Scientist: The target is a bacterial BolA family transcriptional regulator: MSVTDTLTQKLREAFTPESLDVIDESNLHEGHAGHSGRSETHFRVHIVSPAFAGKSRIERHRMVNDLLAAELKGGVHALAIKAKAPGEA

The starting binder is a nanobody, numbered sequentially along its chain: EVQLVESGGGLVQPGGSLTLSCAASGFTVSTSNMAWYRQAPGKKRELVAFIAYTGMISYMDSVKGRFTISRDNAKNSVYLQMNSLRAEDTAVYYCAAYSIGKYTWSWGQGTLVTVSS

A model of the two together, with the target as the first chain:
């Protein structure tokens, strides 16, 4: 199971999102000196979930980071998180 | 078969209270993510309250402090206590359950709440 699949499954189970995008952005960090083709190290997560209703941006980030702690200790070096409740712009 | 049956809707004056009930069958409420949604005439369905299987609770800002979601595992039921009701709370209220194994929502038929003087 890929890291992308693992992140997606965890987010669906914990937060039951109305919409969810988990995007591997590892290629955006390619440079001649520092990148050797490793994938699944940098992710962007866009999630709309009822779990975030009435929660601050800081709390939403904590909820996502806590859920994904094992992956962040492993091969995932960075998460960019955009977490919204249903009906938010 | 999964079934959700809402009850407790009715006519109430502004400032009044109602308790909505959602009786669930075909699955276990305590191991499911549950929500109340509402739909006013001519508007899209909107979230009201959410309770995760872990017990974590969330509310829309417009109802926070006025509405309380709860569950009773022995009765396999979810409730919405609605206090300080306003005209803008008038809607059909739907109970919803998310099946983690199937990654899909199941919906009840709804119960009408009318807040009018």
């Amino acid at each position: 199971m890929s890291v992308t699949d693992t992140l997606t499954q965890k987010l669906r189970e914990a937060f039951t999102p109305e919409s969810l995008d988990v995007i591997d952005e590892s290629n955006l960090h390619e440079g001649h000196a520092g990148h050797s083709g490793r994938s699944e190290t940098h992710f962007r997560v866009h999630i709309v979930s009822p779990a975030f209703a009435g929660k601050s941006r800081i709390e939403r980030h904590r909820m996502v980071n806590d859920l994904l702690a094992a992956e962040l200790k492993g091969g995932v070096h960075a998460l960019a998180i955009k977490a919204k409740a249903p009906g938010e712009a | 078969e999964v079934q959700l049956v809402e009850s407790g809707g009715g006519l109430v004056q502004p400032g009044g209270s109602l308790t909505l009930s959602c009786a669930a069958s075909g699955f276990t409420v305590s191991t499911s993510n549950m929500a109340w949604y509402r739909q006013a005439p001519g508007k899209k369905r909107e979230l009201v309250a959410f309770i995760a299987y872990t017990g974590m609770i969330s509310y829309m800002d417009s109802v926070k402090g006025r509405f309380t979601i709860s569950r009773d595992n022995a009765k396999n039921s979810v409730y919405l206590q609605m206090n300080s009701l306003r005209a803008e709370d008038t809607a059909v209220y739907y109970c919803a359950a998310y099946s983690i194994g199937k990654y899909t929502w199941s919906w009840g038929q709804g119960t009408l709440v009318t807040v009018s003087s």

How does it sit?

Colleague: Every structure and outcome here is a structural model's prediction, plausible but untested by experiment. The binder's CDR2 loop and nearby framework lie along the target from Pro50 to Lys55, mixing nonpolar contact with hydrogen bonds to its backbone. CDR1 and CDR3 meet a second target patch at Arg12, Glu13 and Thr16, while framework Tyr37 hydrogen-bonds to target Glu18.

Scientist: The first candidate has Met56Tyr, Ile57Tyr and Ser58Trp in CDR2. What happens?

Colleague: Met56 touches target Ala51, and the Ile57 backbone hydrogen-bonds to target Lys55. Ser58 lies against target Ala51 and Ala53, bonding to the former's backbone. Predicted binding is about the same, so the start remains the parent sequence, on which the next candidate is built. The pose differs, though: Tyr56 bonds to the backbone of target Pro86, Trp58 leans on that proline, and Tyr57 has no lasting partner. The new contacts may offset those lost.

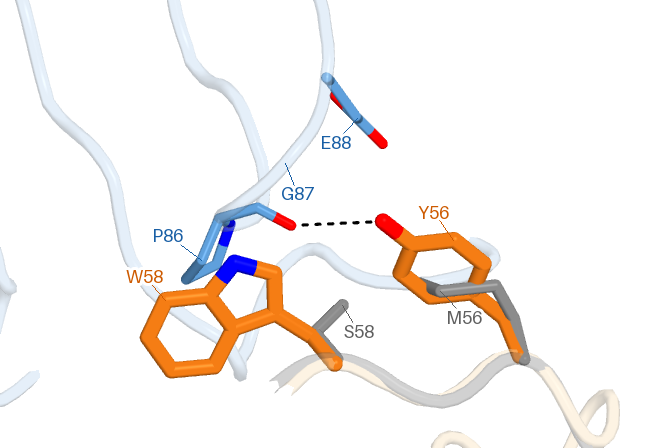
Ser58Trp and Met56Tyr near target Pro86, Gly87 and Glu88, with the old binder laid onto the new pose, old side chains gray, new ones orange and target residues blue. Each close-up shows one of several predicted models, with close polar atoms joined by dashes; the text goes by what most predictions agree on, which may be fewer bonds.

Scientist: What about Thr54Asn, Ser58Asn and Ile100Thr?

Colleague: Thr54 in CDR2 has no stable contact, Ser58 bonds to target Ala51, and Ile100 in CDR3 rests against target Glu13. The set is predicted to impair binding. Asn58 bonds to the backbone of target Pro50 and Ala51, but neither Asn54 nor Thr100 engages. Despite gains around target Thr16 and Glu18, binder Asn33 and Ile57 lose their bonds to target Glu13 and Lys55, respectively. Those losses may outweigh the gains.

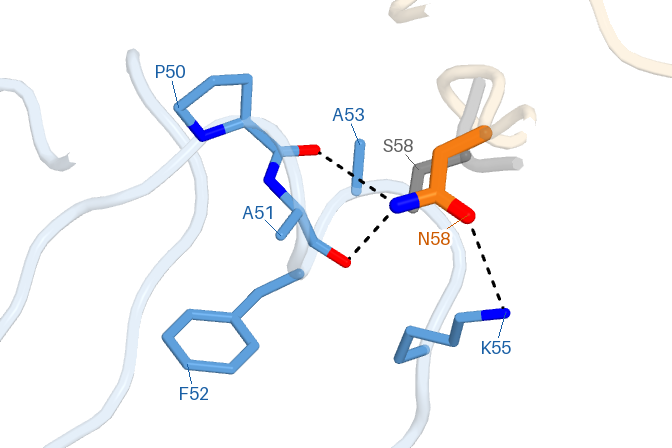
Ser58Asn beside target Pro50, Ala51, Ala53 and Lys55.

Scientist: And Phe50Ser with Ile100Tyr?

Colleague: Phe50 in CDR2 covers target Pro50 and Ala51, while Ile100 meets target Glu13. This candidate is less likely to bind, by the model. Ser50 bonds to the backbone of target Pro50, Tyr100 lies against target Thr16, and the same Asn33 and Ile57 bonds disappear. A small hydroxyl probably replaces a broad nonpolar ring poorly, although either substitution could be responsible.

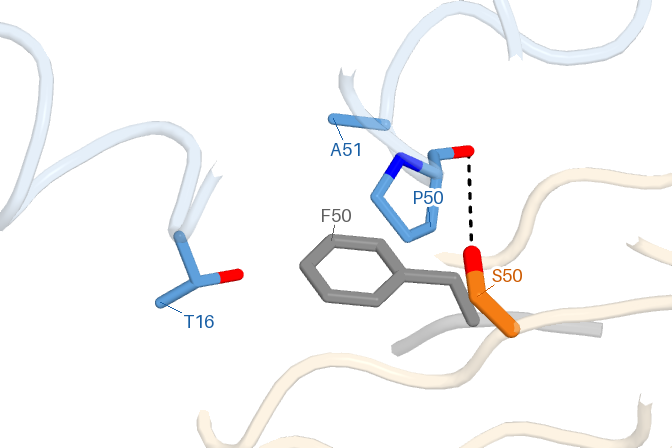
Phe50Ser with target Thr16, Pro50 and Ala51.

Scientist: How do Phe50Tyr and Tyr103Arg fare?

Colleague: They replace the ring over target Pro50 and Ala51 and a CDR3 ring against target Arg12. The model predicts greatly impaired binding. It cannot place the binder reliably, so there are no contacts to explain the result or divide the blame.

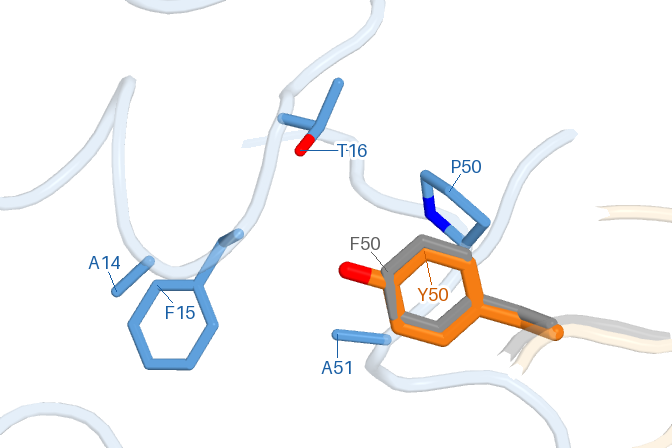
Phe50Tyr near target Phe15, Thr16, Pro50 and Ala51.

Scientist: What does Tyr103Gln do alone?

Colleague: Exchanging that tyrosine beside target Arg12 is predicted to improve binding, and this becomes the parent sequence. Gln103 touches the same arginine, so the contacts don't explain the gain. A flexible polar side chain may simply suit that charged neighbor better than a ring.

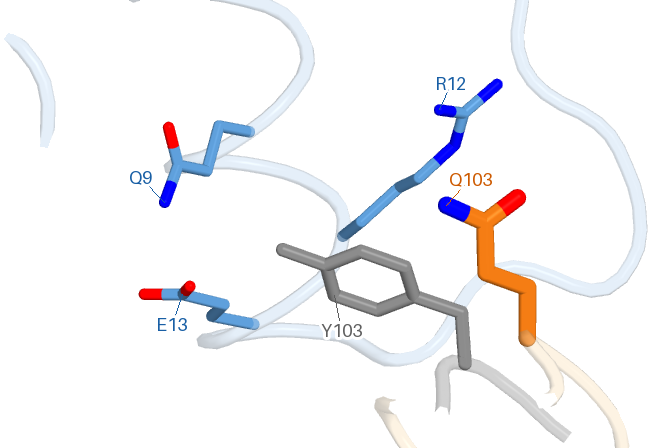
Tyr103Gln beside target Gln9, Arg12 and Glu13.

Scientist: What about Asn33His with Gln103Tyr?

Colleague: Asn33 in CDR1 bonds to the backbone of target Glu13 and touches target Thr16; Gln103 meets target Arg12. By the model, the pair is less likely to bind. His33 keeps both contacts, while Tyr103 only grazes target Gln9 and Glu13. Undoing the previous substitution probably contributes, leaving histidine's own effect unclear.

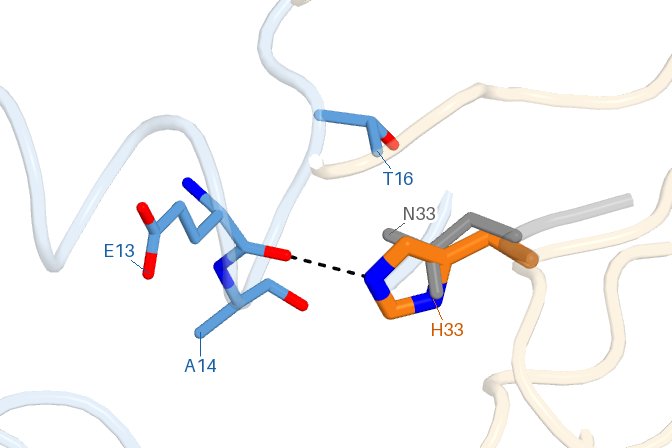
Asn33His with target Glu13, Ala14 and Thr16.

Scientist: And Tyr98Gly with Gln103Arg, both in CDR3?

Colleague: Tyr98 leans on target Thr16, and Gln103 on target Arg12. This candidate is more likely to bind, by the model, and both substitutions enter the parent sequence. Gly98 hardly reaches Thr16, and Arg103 lies against Arg12 despite their shared positive charge. Binder Asn33 gains a bond to the backbone of target Ala14. Removing the bulky ring may let that region settle, but neither substitution is isolated.

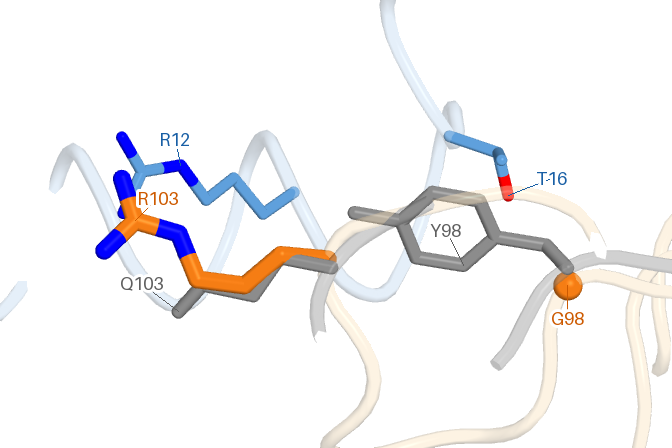
Gln103Arg and Tyr98Gly near target Arg12 and Thr16.

Scientist: What happens with Asn33Trp?

Colleague: Asn33 now hydrogen-bonds to target Thr16 and the backbone of target Glu13 and Ala14. Replacing it is predicted to impair binding severely, and no dependable pose emerges. Tryptophan is probably too large here and cannot reproduce the bonds of a compact amide, which both donates and accepts them.

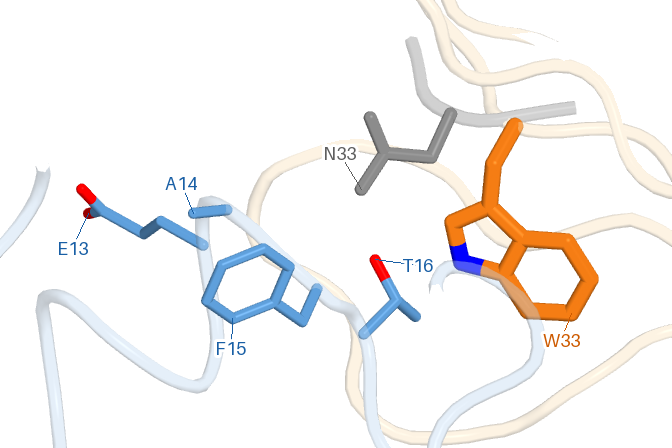
Asn33Trp beside target Glu13, Ala14, Phe15 and Thr16.

Scientist: How about Phe50Leu, Arg103Gln and Trp105Gln?

Colleague: Phe50 covers target Pro50 and Ala51, Arg103 meets target Arg12, and Trp105 in CDR3 spans target Thr16 and Pro50. The model makes this candidate far less likely to bind and leaves its placement uncertain. Losing both aromatic rings around the target's proline is a plausible cause.

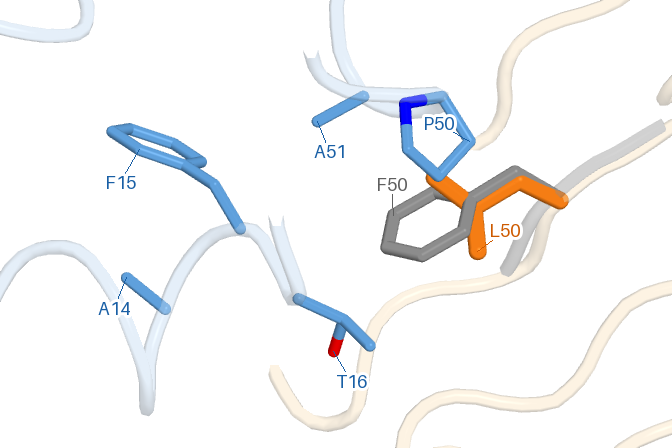
Phe50Leu, laid onto the earlier design's pose, near target Thr16, Pro50 and Ala51.

Scientist: And Tyr53Phe, Ser58Arg and Arg103Gln?

Colleague: Tyr53 in CDR2 brushes target Glu13 and Ala14, Ser58 sits against target Ala51 and Ala53, and Arg103 adjoins target Arg12. Predicted binding is sharply impaired, with no trustworthy pose. A long, positive arginine might fit badly in serine's place near target Lys55, though the other substitutions could contribute.

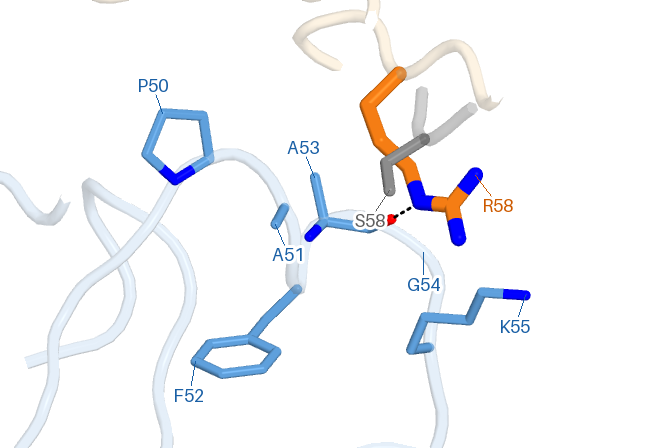
Ser58Arg with target Ala51, Ala53, Gly54 and Lys55.

Scientist: What does Phe50Leu do with Ser58His?

Colleague: Both original residues touch target Ala51, with Phe50 also reaching target Pro50 and Ser58 target Ala53. Binding becomes much less likely, by the model, which finds no convincing arrangement. Shrinking one side chain while enlarging the other may spoil the fit to this stretch.

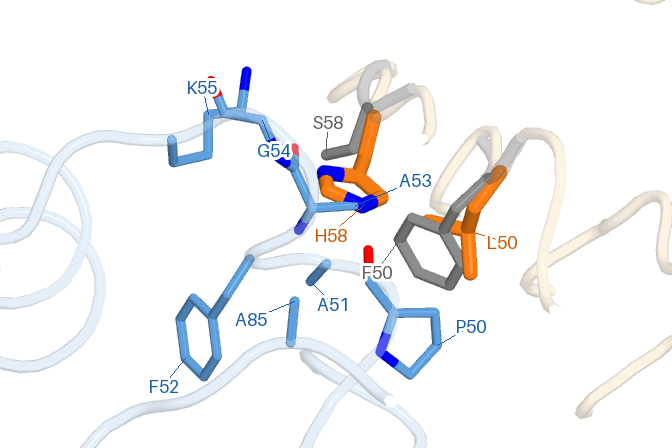
Ser58His and Phe50Leu, laid onto the earlier design's pose, near target Pro50, Ala51, Ala53 and Lys55.

Scientist: What about Thr31Lys, Ser58Asn and Trp105Phe?

Colleague: Thr31 in CDR1 has no regular partner, Ser58 bonds to target Ala51, and Trp105 touches target Thr16 and Pro50. Together the substitutions are predicted to impair binding greatly. Lys31 stays free, Phe105 keeps the tryptophan's partners, and Asn58 adds bonds to target Lys55 and the backbone of target Pro50. However, binder Ile57 loses its bond to Lys55, and binder Met60 leaves target Ala53. Both Asn58 candidates lose that Ile57 bond, suggesting that asparagine makes its bonds at its neighbors' expense.

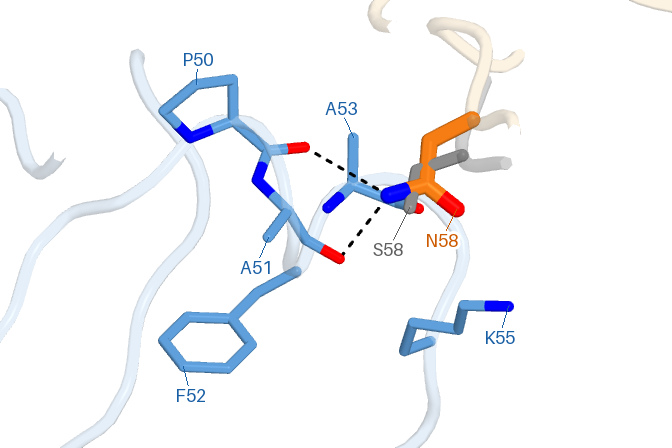
Ser58Asn among target Pro50, Ala51, Phe52, Ala53 and Lys55.

Scientist: And Ser99Asp with Thr104Gly?

Colleague: Neither original CDR3 residue contacts the target consistently. Predicted binding is essentially unchanged, so the parent sequence stays. Asp99 skims target Arg12 and Thr16, Gly104 remains unengaged, and binder Ile100 slips off target Glu13. The new acid forms no salt bridge with Arg12, which may be why it adds little.

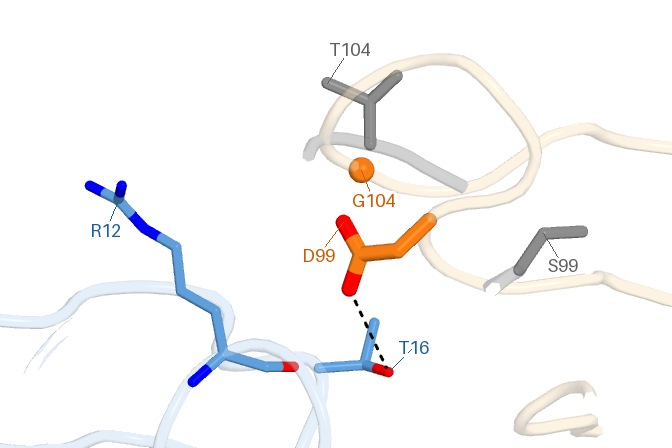
Ser99Asp and Thr104Gly near target Arg12 and Thr16.

Scientist: What about Ser99Asp, Gly101Arg and Thr104Gly together?

Colleague: Gly101, like the other two, has no lasting target contact. This combination is predicted to improve binding, and all three join the parent sequence. Asp99 and Arg101 have no steady partner on the target, and Gly104 only brushes its Thr16. Comparison with the previous candidate points to Gly101Arg, at least alongside the other two. Direct contacts don't explain it; replacing a flexible glycine might influence the loop's shape.

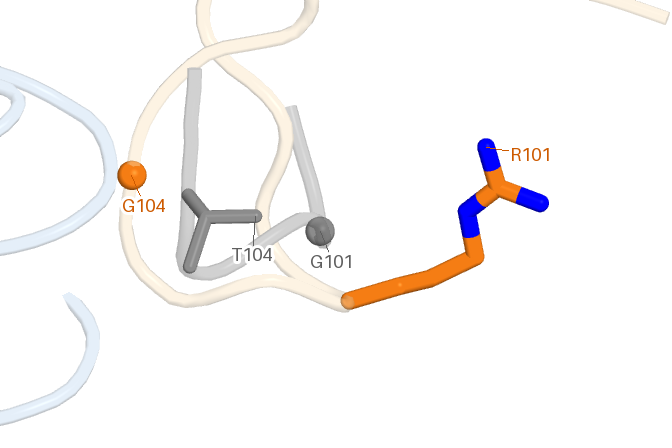
Thr104Gly and Gly101Arg, with no target residue near enough to draw.

Scientist: How do Val29Phe and Asp99Glu fare?

Colleague: Neither Val29 in CDR1 nor Asp99 holds the target. The candidate is about as likely to bind, by the model, and is not carried forward. Both new side chains stay unengaged, which may explain the tolerance. A backbone bond between binder Tyr59 and target Gly54 forms without evident benefit.

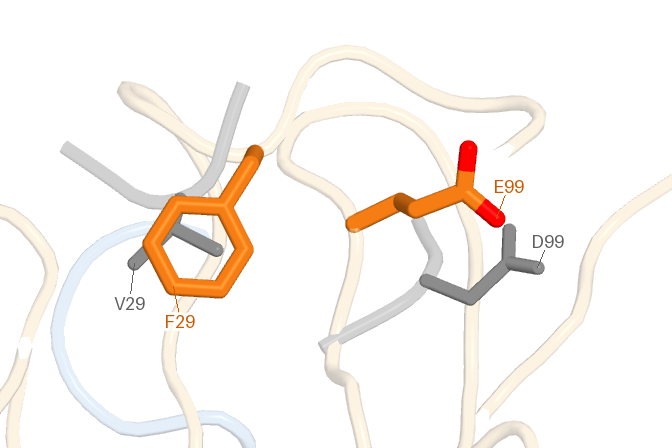
Val29Phe and Asp99Glu, with no target residue close enough to show.

Scientist: And Val29Phe with Ile100Val?

Colleague: Val29 is off the interface, while Ile100 now touches target Arg12 and Glu13. Predicted binding holds level, and the parent sequence is kept. Phe29 finds no partner, and Val100 retains only Glu13. A shorter branched, nonpolar side chain seems sufficient there.

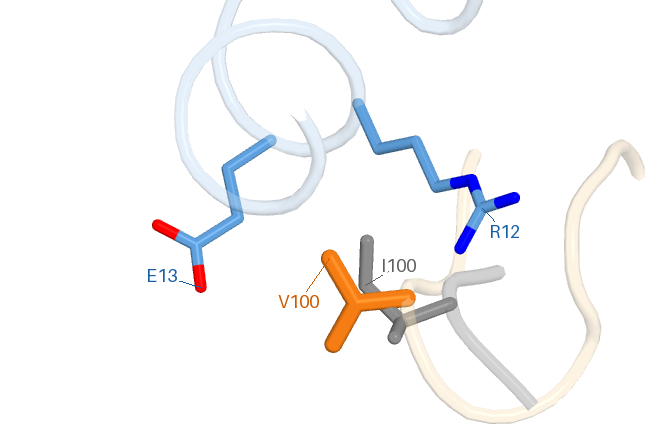
Ile100Val beside target Arg12 and Glu13.

Scientist: What happens with Phe50Tyr and Tyr53Phe?

Colleague: Phe50 lies over target Pro50 and Ala51, and Tyr53 lightly touches target Glu13 and Ala14. The pair is predicted to impair binding. Both rings keep their partners, and binder Trp105 gains contact with target Pro50, so the contacts offer no explanation. Both Tyr50 candidates fare worse, hinting that a hydroxyl suits this nonpolar spot poorly, but neither isolates it.

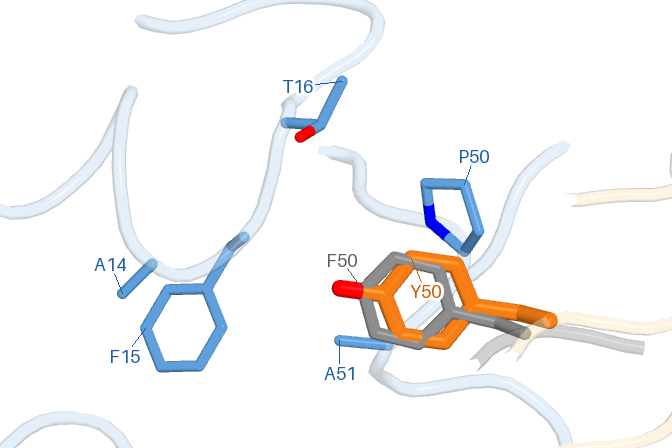
Phe50Tyr with target Ala14, Thr16, Pro50 and Ala51.

Scientist: Which candidate comes out best overall?

Colleague: The one carrying Tyr98Gly, Ser99Asp, Gly101Arg, Tyr103Arg and Thr104Gly relative to the start. By the model, it is far more likely to bind than the starting design, and its interface is confidently predicted. Its sequence is: EVQLVESGGGLVQPGGSLTLSCAASGFTVSTSNMAWYRQAPGKKRELVAFIAYTGMISYMDSVKGRFTISRDNAKNSVYLQMNSLRAEDTAVYYCAAGDIRKRGWSWGQGTLVTVSS

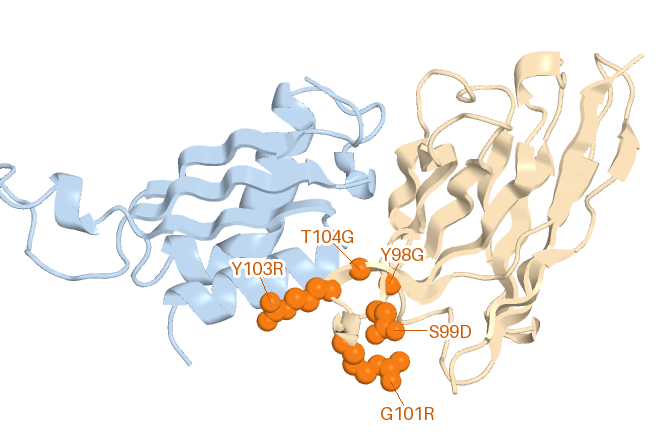
The final complex, with the target pale blue, the binder pale orange and side chains that differ from the start as orange spheres.

Scientist: So what does this target want from a binder?

Colleague: The predictions favor compact polar side chains that reach its backbone: Asn33 at target Glu13 and Ala14, and Ser58 at target Ala51. They also favor nonpolar cover, with Phe50 over target Pro50 and Ala51, supported by binder Leu47, Met56 and Met60, and with Trp105 against target Thr16. Binder Ile57 and Lys64 add hydrogen bonds to target Lys55 and Gly54, respectively.

In CDR3, they favor glycine at 98 paired with arginine at 103, isoleucine or valine at 100, and arginine at 101 alongside Asp99 and Gly104. They disfavor tryptophan at 33 and prefer glutamine to tyrosine at 103. Replacing Phe50 or Trp105, or enlarging Ser58 within this pose, also looks best avoided, though that evidence comes entirely from combined substitutions.